# Nanobody mutants against a bacterial XRE-family helix-turn-helix DNA-binding protein

Target sequence: MNNVNLEKRLGAKIAYLRKTKRYSQEKLAEKSDISLVYIGDIERGDANPTLDKLKALANALEVEVMELFDFSF

Starting nanobody, numbered sequentially along the chain: QVQLVESGGGLVQPGGSLRLSCAASRSISSFNDVGWYRQAPGKERESVASHYSNGVTLYADSVKGRFTISRDNAKNTVYLQMNSLKPEDTAVYYCTTWDDRRGSDSWGQGTQVTVSS

Computed backbone of the complex, before any changes:
Amino acid sequence: MNNVNLEKRLGAKIAYLRKTKRYSQEKLAEKSDISLVYIGDIERGDANPTLDKLKALANALEVEVMELFDFSF
Amino acid sequence: QVQLVESGGGLVQPGGSLRLSCAASRSISSFNDVGWYRQAPGKERESVASHYSNGVTLYADSVKGRFTISRDNAKNTVYLQMNSLKPEDTAVYYCTTWDDRRGSDSWGQGTQVTVSS
């Protein structure tokens, strides 16, 4: 059962995907229309983003929403 | 600005183990993640393992259960323990760090791992 720290695992995956696009957090914030502070909270695992935020992130990262939850490479 | 030096590569038989080390020239605690990539001849580089500042580790599916990434912040060193090695693991392994604020990475020179009988 892989249930611990879903928010942290999501945050780590988002950071990985952002790195593959070579985006700073500020660039990802701009592309997703999410505040820089909230991007930081998401990547640290300190936020619980809404589905709309996840869709915006996926679009900015050019992936499907479901890939955000594939906690591998 | 950070220099990364990998070591611990070599020739090993299938089923064997190696432990790679990556020494950093300055504190690695300031980077959001540290990790390992590898590149086999004629292939694109791929992520192998990452250790994030929030404590999460991520692995490629092909190495899960066999490889373990760890870091020792006091020694500014990142490790990759590689067990149950397969010929498919043959590659140059690179240590990386990512600076979230700058949006950039740093890479070491790489260390060769060869798995062959």
């Amino acid at each position: 059962m892989n249930n611990v720290n879903l928010e942290k695992r999501l945050g780590a995956k988002i950071a990985y995907l952002r790195k593959t696009k070579r985006y700073s957090q500020e660039k990802l914030a701009e592309k997703s229309d999410i505040s820089l502070v909230y991007i930081g909270d998401i990547e640290r695992g300190d936020a619980n983003p809404t589905l709309d935020k996840l869709k915006a992130l996926a679009n900015a990262l050019e992936v499907e929403v479901m890939e955000l939850f594939d906690f591998s490479f | 600005q950070v220099q990364l030096v990998e070591s611990g590569g070599g020739l090993v038989q299938p089923g064997g183990s190696l432990r790679l080390s990556c020494a950093a020239s300055r504190s690695i605690s300031s980077f959001n993640d540290v990790g390992w990539y590898r590149q086999a001849p004629g292939k694109e580089r791929e992520s192998v393992a990452s250790h994030y500042s929030n404590g999460v580790t991520l692995y490629a599916d092909s190495v899960k259960g066999r490889f373990t990434i760890s870091r020792d912040n006091a020694k500014n060193t990142v490790y990759l323990q590689m067990n149950s090695l397969k010929p498919e693991d043959t590659a140059v392994y690179y240590c990386t760090t990512w600076d979230d604020r700058r949006g950039s990475d740093s890479w070491g020179q790489g260390t060769q791992v060869t798995v062959s009988s």

All structures and rankings here come from computation, and none has been measured in an assay.

## 1. L58Y/W98Y

Two binder residues become tyrosine: Leu58 in CDR2, which rests against the target's Phe71 and Phe73, and Trp98 in CDR3, which lies against its Lys19 and Arg22. The mutant ranks far worse than the starting design and cannot be placed reliably on the target. Tyrosine may crowd the first site or cover too little of the second, but the two effects cannot be separated.

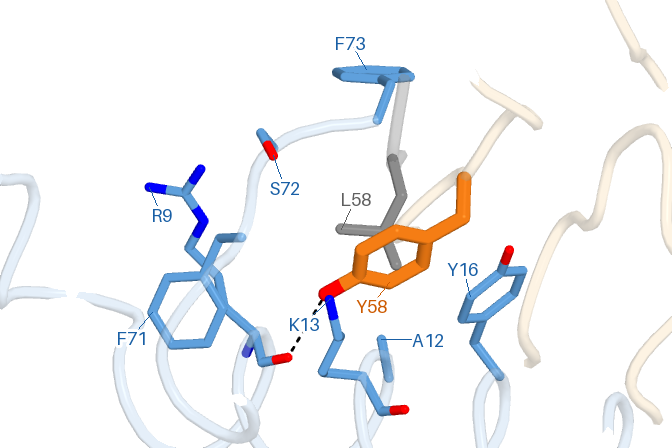
Close-up of L58Y near target Tyr16, Phe71 and Phe73, with the old side chain in gray, the new one in orange and target residues in blue. Dashes in these pictures mark polar contacts in a single prediction; the discussion ignores those that don't recur across predictions.

## 2. N54A

Asn54 in CDR2 hydrogen-bonds to the backbone of target Lys8 and Glu43. With alanine in its place, the design ranks worse, and its position on the target becomes uncertain. A methyl group cannot make these bonds, which probably help fix the loop against two separate stretches of the target chain.

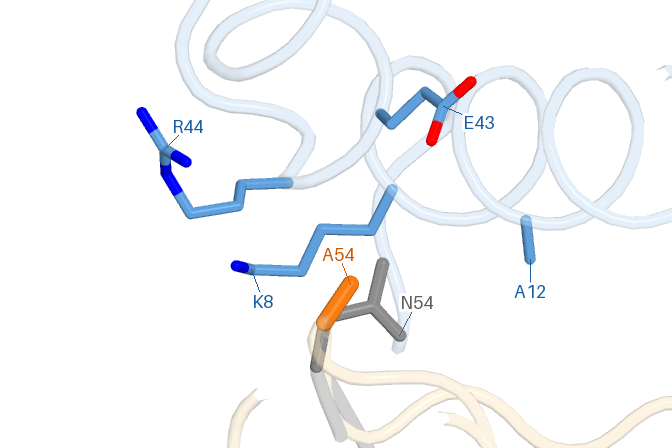
N54A with target Lys8, Ala12, Glu43 and Arg44.

## 3. Y52K

Lysine replaces Tyr52, a CDR2 residue that covers Ala12 and Ala15 on a target helix. The result ranks far worse, with no dependable binding mode. Small alanines leave a shallow nonpolar patch that plausibly suits a flat ring, whereas lysine is flexible and brings positive charge to a helix already rich in it.

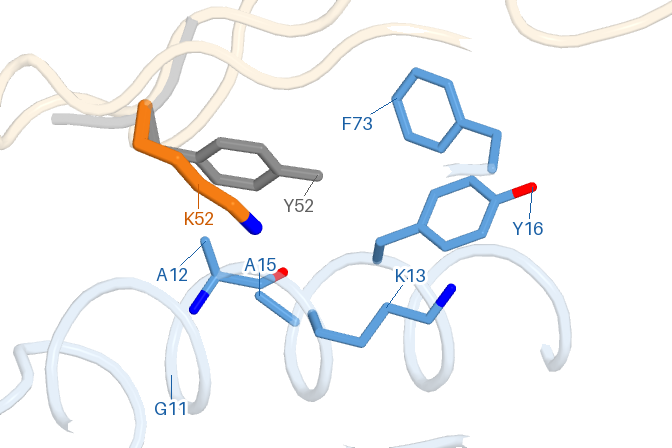
Y52K, overlaid on the earlier design's pose, with target Ala12, Ala15 and Tyr16.

## 4. D33K/Y52F

D33K reverses the charge of a CDR1 aspartate that forms a salt bridge with target Lys19, while Y52F removes the hydroxyl from the ring covering Ala12 and Ala15. This pair ranks worse than the running best, and the modelled arrangement is unreliable. Repulsion between the new lysine and Lys19 is a reasonable suspect, although the missing hydroxyl could also matter.

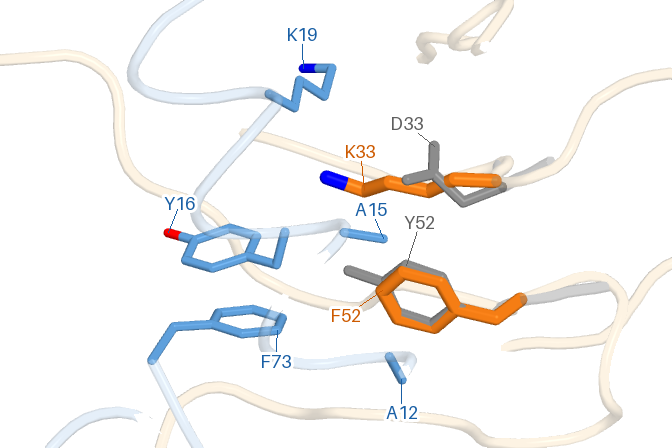
D33K/Y52F with target Ala12, Ala15, Tyr16 and Lys19.

## 5. L58H

Binder Leu58, the partner of target Phe71 and Phe73, changes to histidine. The mutant ranks worse. Its placement is too uncertain for contacts to be assigned, but a rigid, polar imidazole probably fits beside the two phenyl rings less well than leucine does.

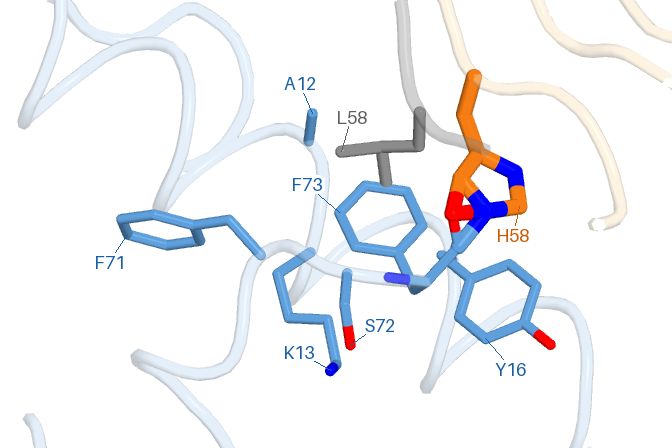
L58H with target Tyr16, Phe71 and Phe73.

## 6. D100G

Asp100 in CDR3 forms a salt bridge with target Arg18 and touches Gln25, though it also sits near the like charge of Glu43. Glycine here ranks far worse, leaving no well-defined complex. Any relief from Glu43 appears to be outweighed by the loss of the Arg18 pairing, and glycine may also loosen the loop.

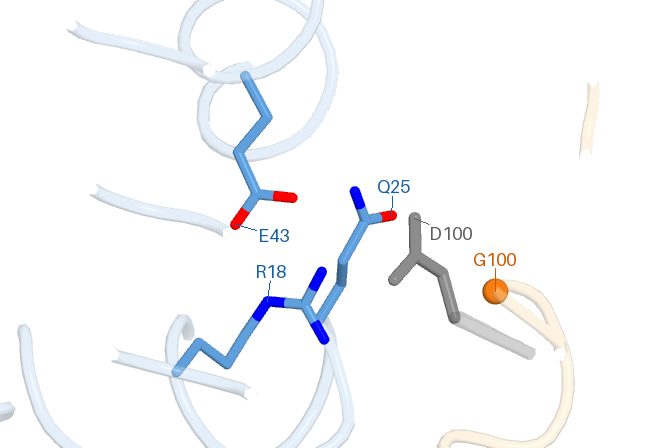
D100G, overlaid on the earlier design's pose, with target Arg18, Gln25 and Glu43.

## 7. L58I

Isoleucine keeps the size and nonpolar character of binder Leu58, which contacts target Phe71 and Phe73, but branches closer to the backbone. The design ranks worse and has no trustworthy docked position. This suggests that the site is sensitive to shape as well as hydrophobicity.

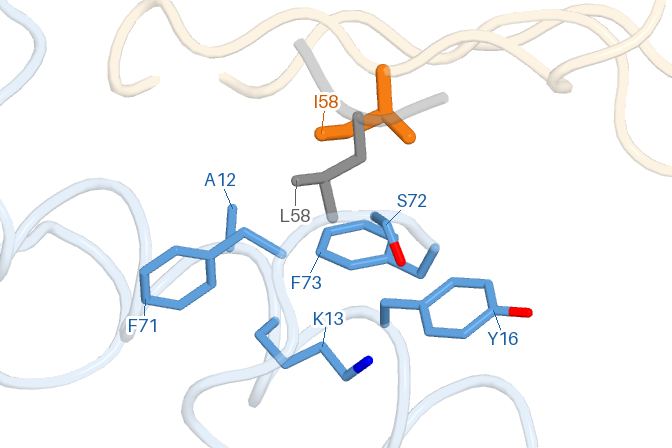
L58I with target Tyr16, Phe71 and Phe73.

## 8. N54L/Y59I

Two CDR2 residues become aliphatic. Asn54 bonds to the backbone of target Lys8 and Glu43, and Tyr59 makes a backbone-to-backbone hydrogen bond with Phe73. Together the mutations rank far worse, and the prediction settles on no clear orientation. Leucine, like alanine, cannot replace the asparagine's hydrogen bonds, which offers one explanation. Isoleucine could in principle keep the backbone bond, and its own effect is unknown.

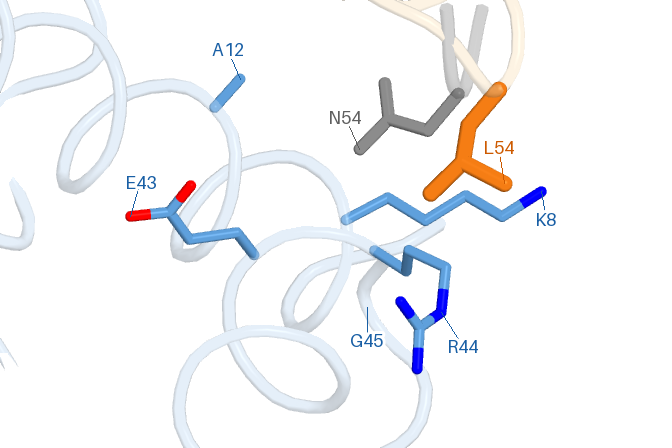
N54L, overlaid on the earlier design's pose, with target Lys8, Glu43 and Arg44.

## 9. D105N

Asp105 in CDR3, which forms a salt bridge with target Arg22, becomes its neutral amide. The ranking is essentially unchanged, so the starting design remains the running best. Asn105 has no persistent contact with the target, and two other contacts lapse: binder Tyr52 with Ala15, and binder Trp98 with Arg22. The salt bridge therefore seems dispensable, perhaps because it is exposed to solvent.

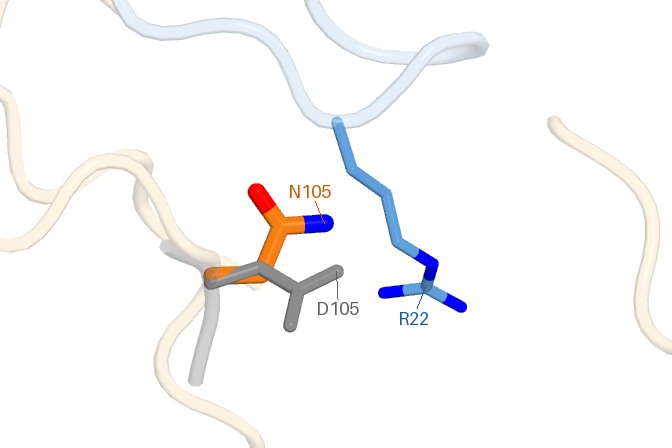
D105N with target Arg22.

## 10. L58M/D100P

Methionine replaces binder Leu58 beside target Phe71 and Phe73, and proline replaces binder Asp100, which pairs with Arg18 and touches Gln25. The combination ranks worse, and how it would sit on the target is unclear. Proline removes the charge, as glycine did, and methionine alters the shape at a sensitive position, so either could be responsible.

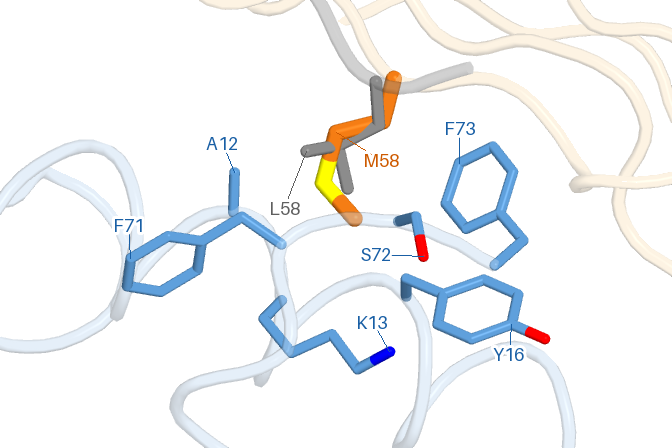
L58M with target Tyr16, Phe71 and Phe73.

## 11. V56A

Val56 in CDR2 presses against Lys8, Arg9 and Ala12 on the target helix. Shortening it to alanine gives a mutant that ranks far better and becomes the running best. Ala56 only grazes those residues and Val4, but new contacts appear nearby: binder Ser50 meets Phe73, and binder Leu58 reaches Tyr16. The salt bridge from binder Asp105 to Arg22 is lost. A likely reading is that valine is too bulky here, and that trimming it lets the rest of CDR2 settle more closely.

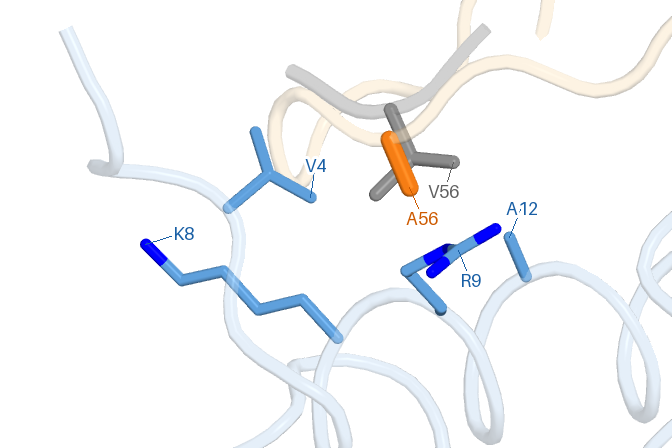
V56A with target Val4, Lys8, Arg9 and Ala12.

## 12. W98N

In the V56A design, asparagine replaces binder Trp98, whose indole lies against target Lys19 and Arg22. This ranks far worse than the running best. Asn98 still touches Lys19 but no longer engages Arg22. A broad aromatic ring can shelter the aliphatic stems of basic residues and attract their charges, and a small amide probably supplies too little of that surface.

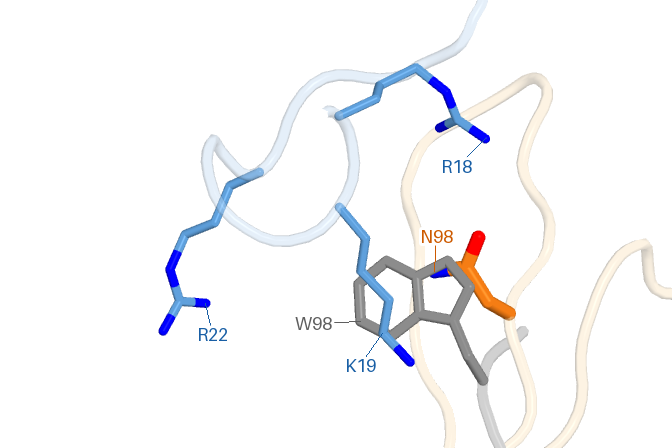
W98N with target Arg18, Lys19 and Arg22.

## 13. N32M/L58I

Asn32 in CDR1, which only brushes target Ala15 and Arg18, becomes methionine. Binder Leu58, now contacting Tyr16 as well as Phe71 and Phe73, becomes isoleucine. The double mutant ranks far worse and yields no credible docking arrangement. L58I alone was unfavorable in the starting design and may be so again, but the contribution of methionine is unresolved.

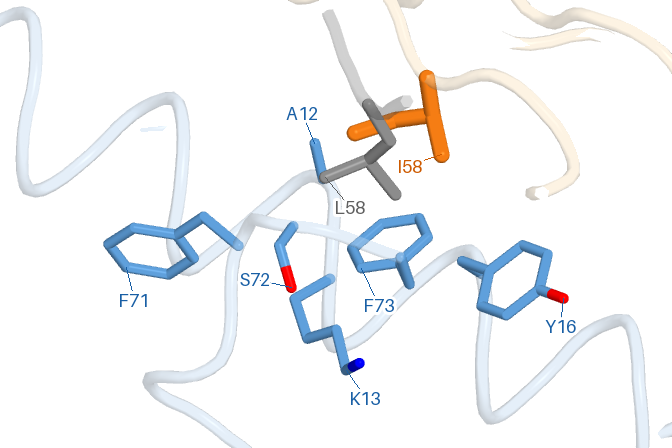
L58I with target Tyr16, Phe71 and Phe73.

## 14. W98A

Alanine removes the whole indole of binder Trp98 from beside target Lys19 and Arg22. The design ranks far worse. Ala98 makes no lasting contact with the target, and binder Ser50 also loses its contact with Phe73. Together with W98N, this suggests that the large ring matters, possibly even for the seating of CDR2.

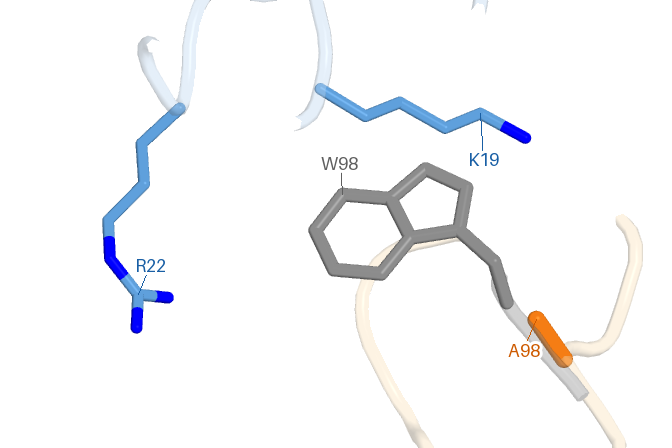
W98A with target Lys19 and Arg22.

## 15. Y59H/S104E

Histidine replaces Tyr59 in CDR2, whose backbone bonds to that of target Phe73, and glutamate replaces Ser104 in CDR3, which lightly touches Arg22. The mutant ranks better, and both mutations join V56A in the running best. His59 keeps the backbone bond, while Glu104 has no stable partner on the target. The contacts do not explain the gain. Added negative charge may suit this basic face, but neither mutation is tested alone.

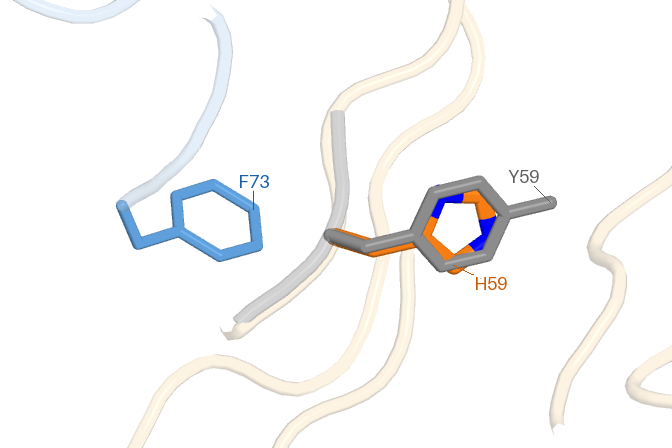
Y59H with target Phe73.

## 16. D33S

Asp33 in CDR1, the salt-bridge partner of target Lys19, becomes a small neutral serine. This mutant ranks better and is carried forward. Ser33 has no consistent target contact, but binder Ala56 now rests against Lys8 and binder Trp98 against Ala15. Binder Asp61 also comes near the like charge of Asp70.

The improvement may reflect a small repositioning that improves packing, and Lys19 is not left unpaired, since binder Asp105 forms a salt bridge with it in this design. Position 33 evidently needs no negative charge, although a positive one, as in D33K/Y52F, could still be harmful.

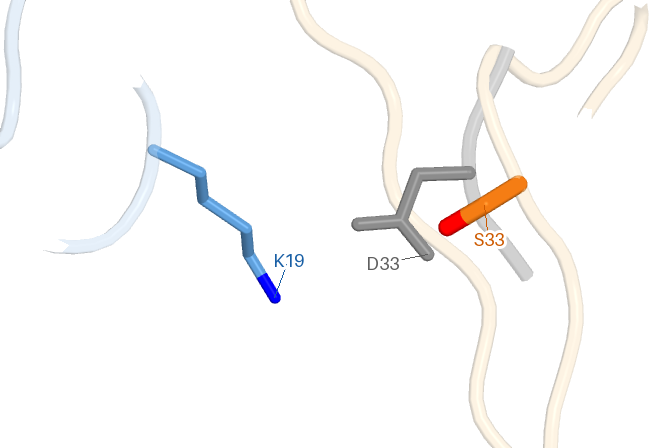
D33S with target Lys19.

## The resulting design and the target's preferences

The best design overall carries D33S/V56A/Y59H/S104E. It ranks far better than the start, and its interface is predicted with confidence.

Final sequence: QVQLVESGGGLVQPGGSLRLSCAASRSISSFNSVGWYRQAPGKERESVASHYSNGATLHADSVKGRFTISRDNAKNTVYLQMNSLKPEDTAVYYCTTWDDRRGEDSWGQGTQVTVSS

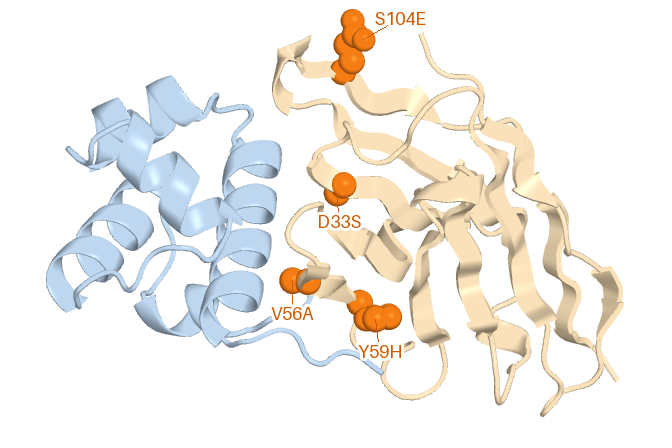
The whole final complex, with the target in pale blue, the binder in pale orange and side chains that differ from the start as orange spheres.

The predictions favor a close fit of CDR2 against the target helix bearing Lys8, Ala12 and Tyr16, and against the aromatic C-terminal tail. Binder position 52 suits a tyrosine over Ala12 and Ala15, and position 54 an asparagine that can bond to the backbone of Lys8 and Glu43. Position 56 does better with alanine than with valine. Leucine is preferred at 58, against Tyr16, Phe71 and Phe73: histidine and isoleucine rank worse on their own, as do the double mutants containing tyrosine or methionine. Position 59 holds Phe73 through its backbone with either tyrosine or histidine. Binder Ser47 and Ser50 also contact Phe73, and Thr57 bonds to target Asn2, though these three are untested.

In CDR3, the predictions favor a large aromatic ring at position 98, where tryptophan meets target Ala15 and Lys19, and an aspartate at 100 to pair with Arg18. The starting salt bridges differ in value, since those made by binder Asp33 and Asp105 can each be given up without a drop in ranking. For predicted binding, the changes to avoid are shrinking Trp98, removing the side chain of Asp100, putting lysine at 52, making 54 nonpolar, reshaping Leu58 and restoring bulk at 56.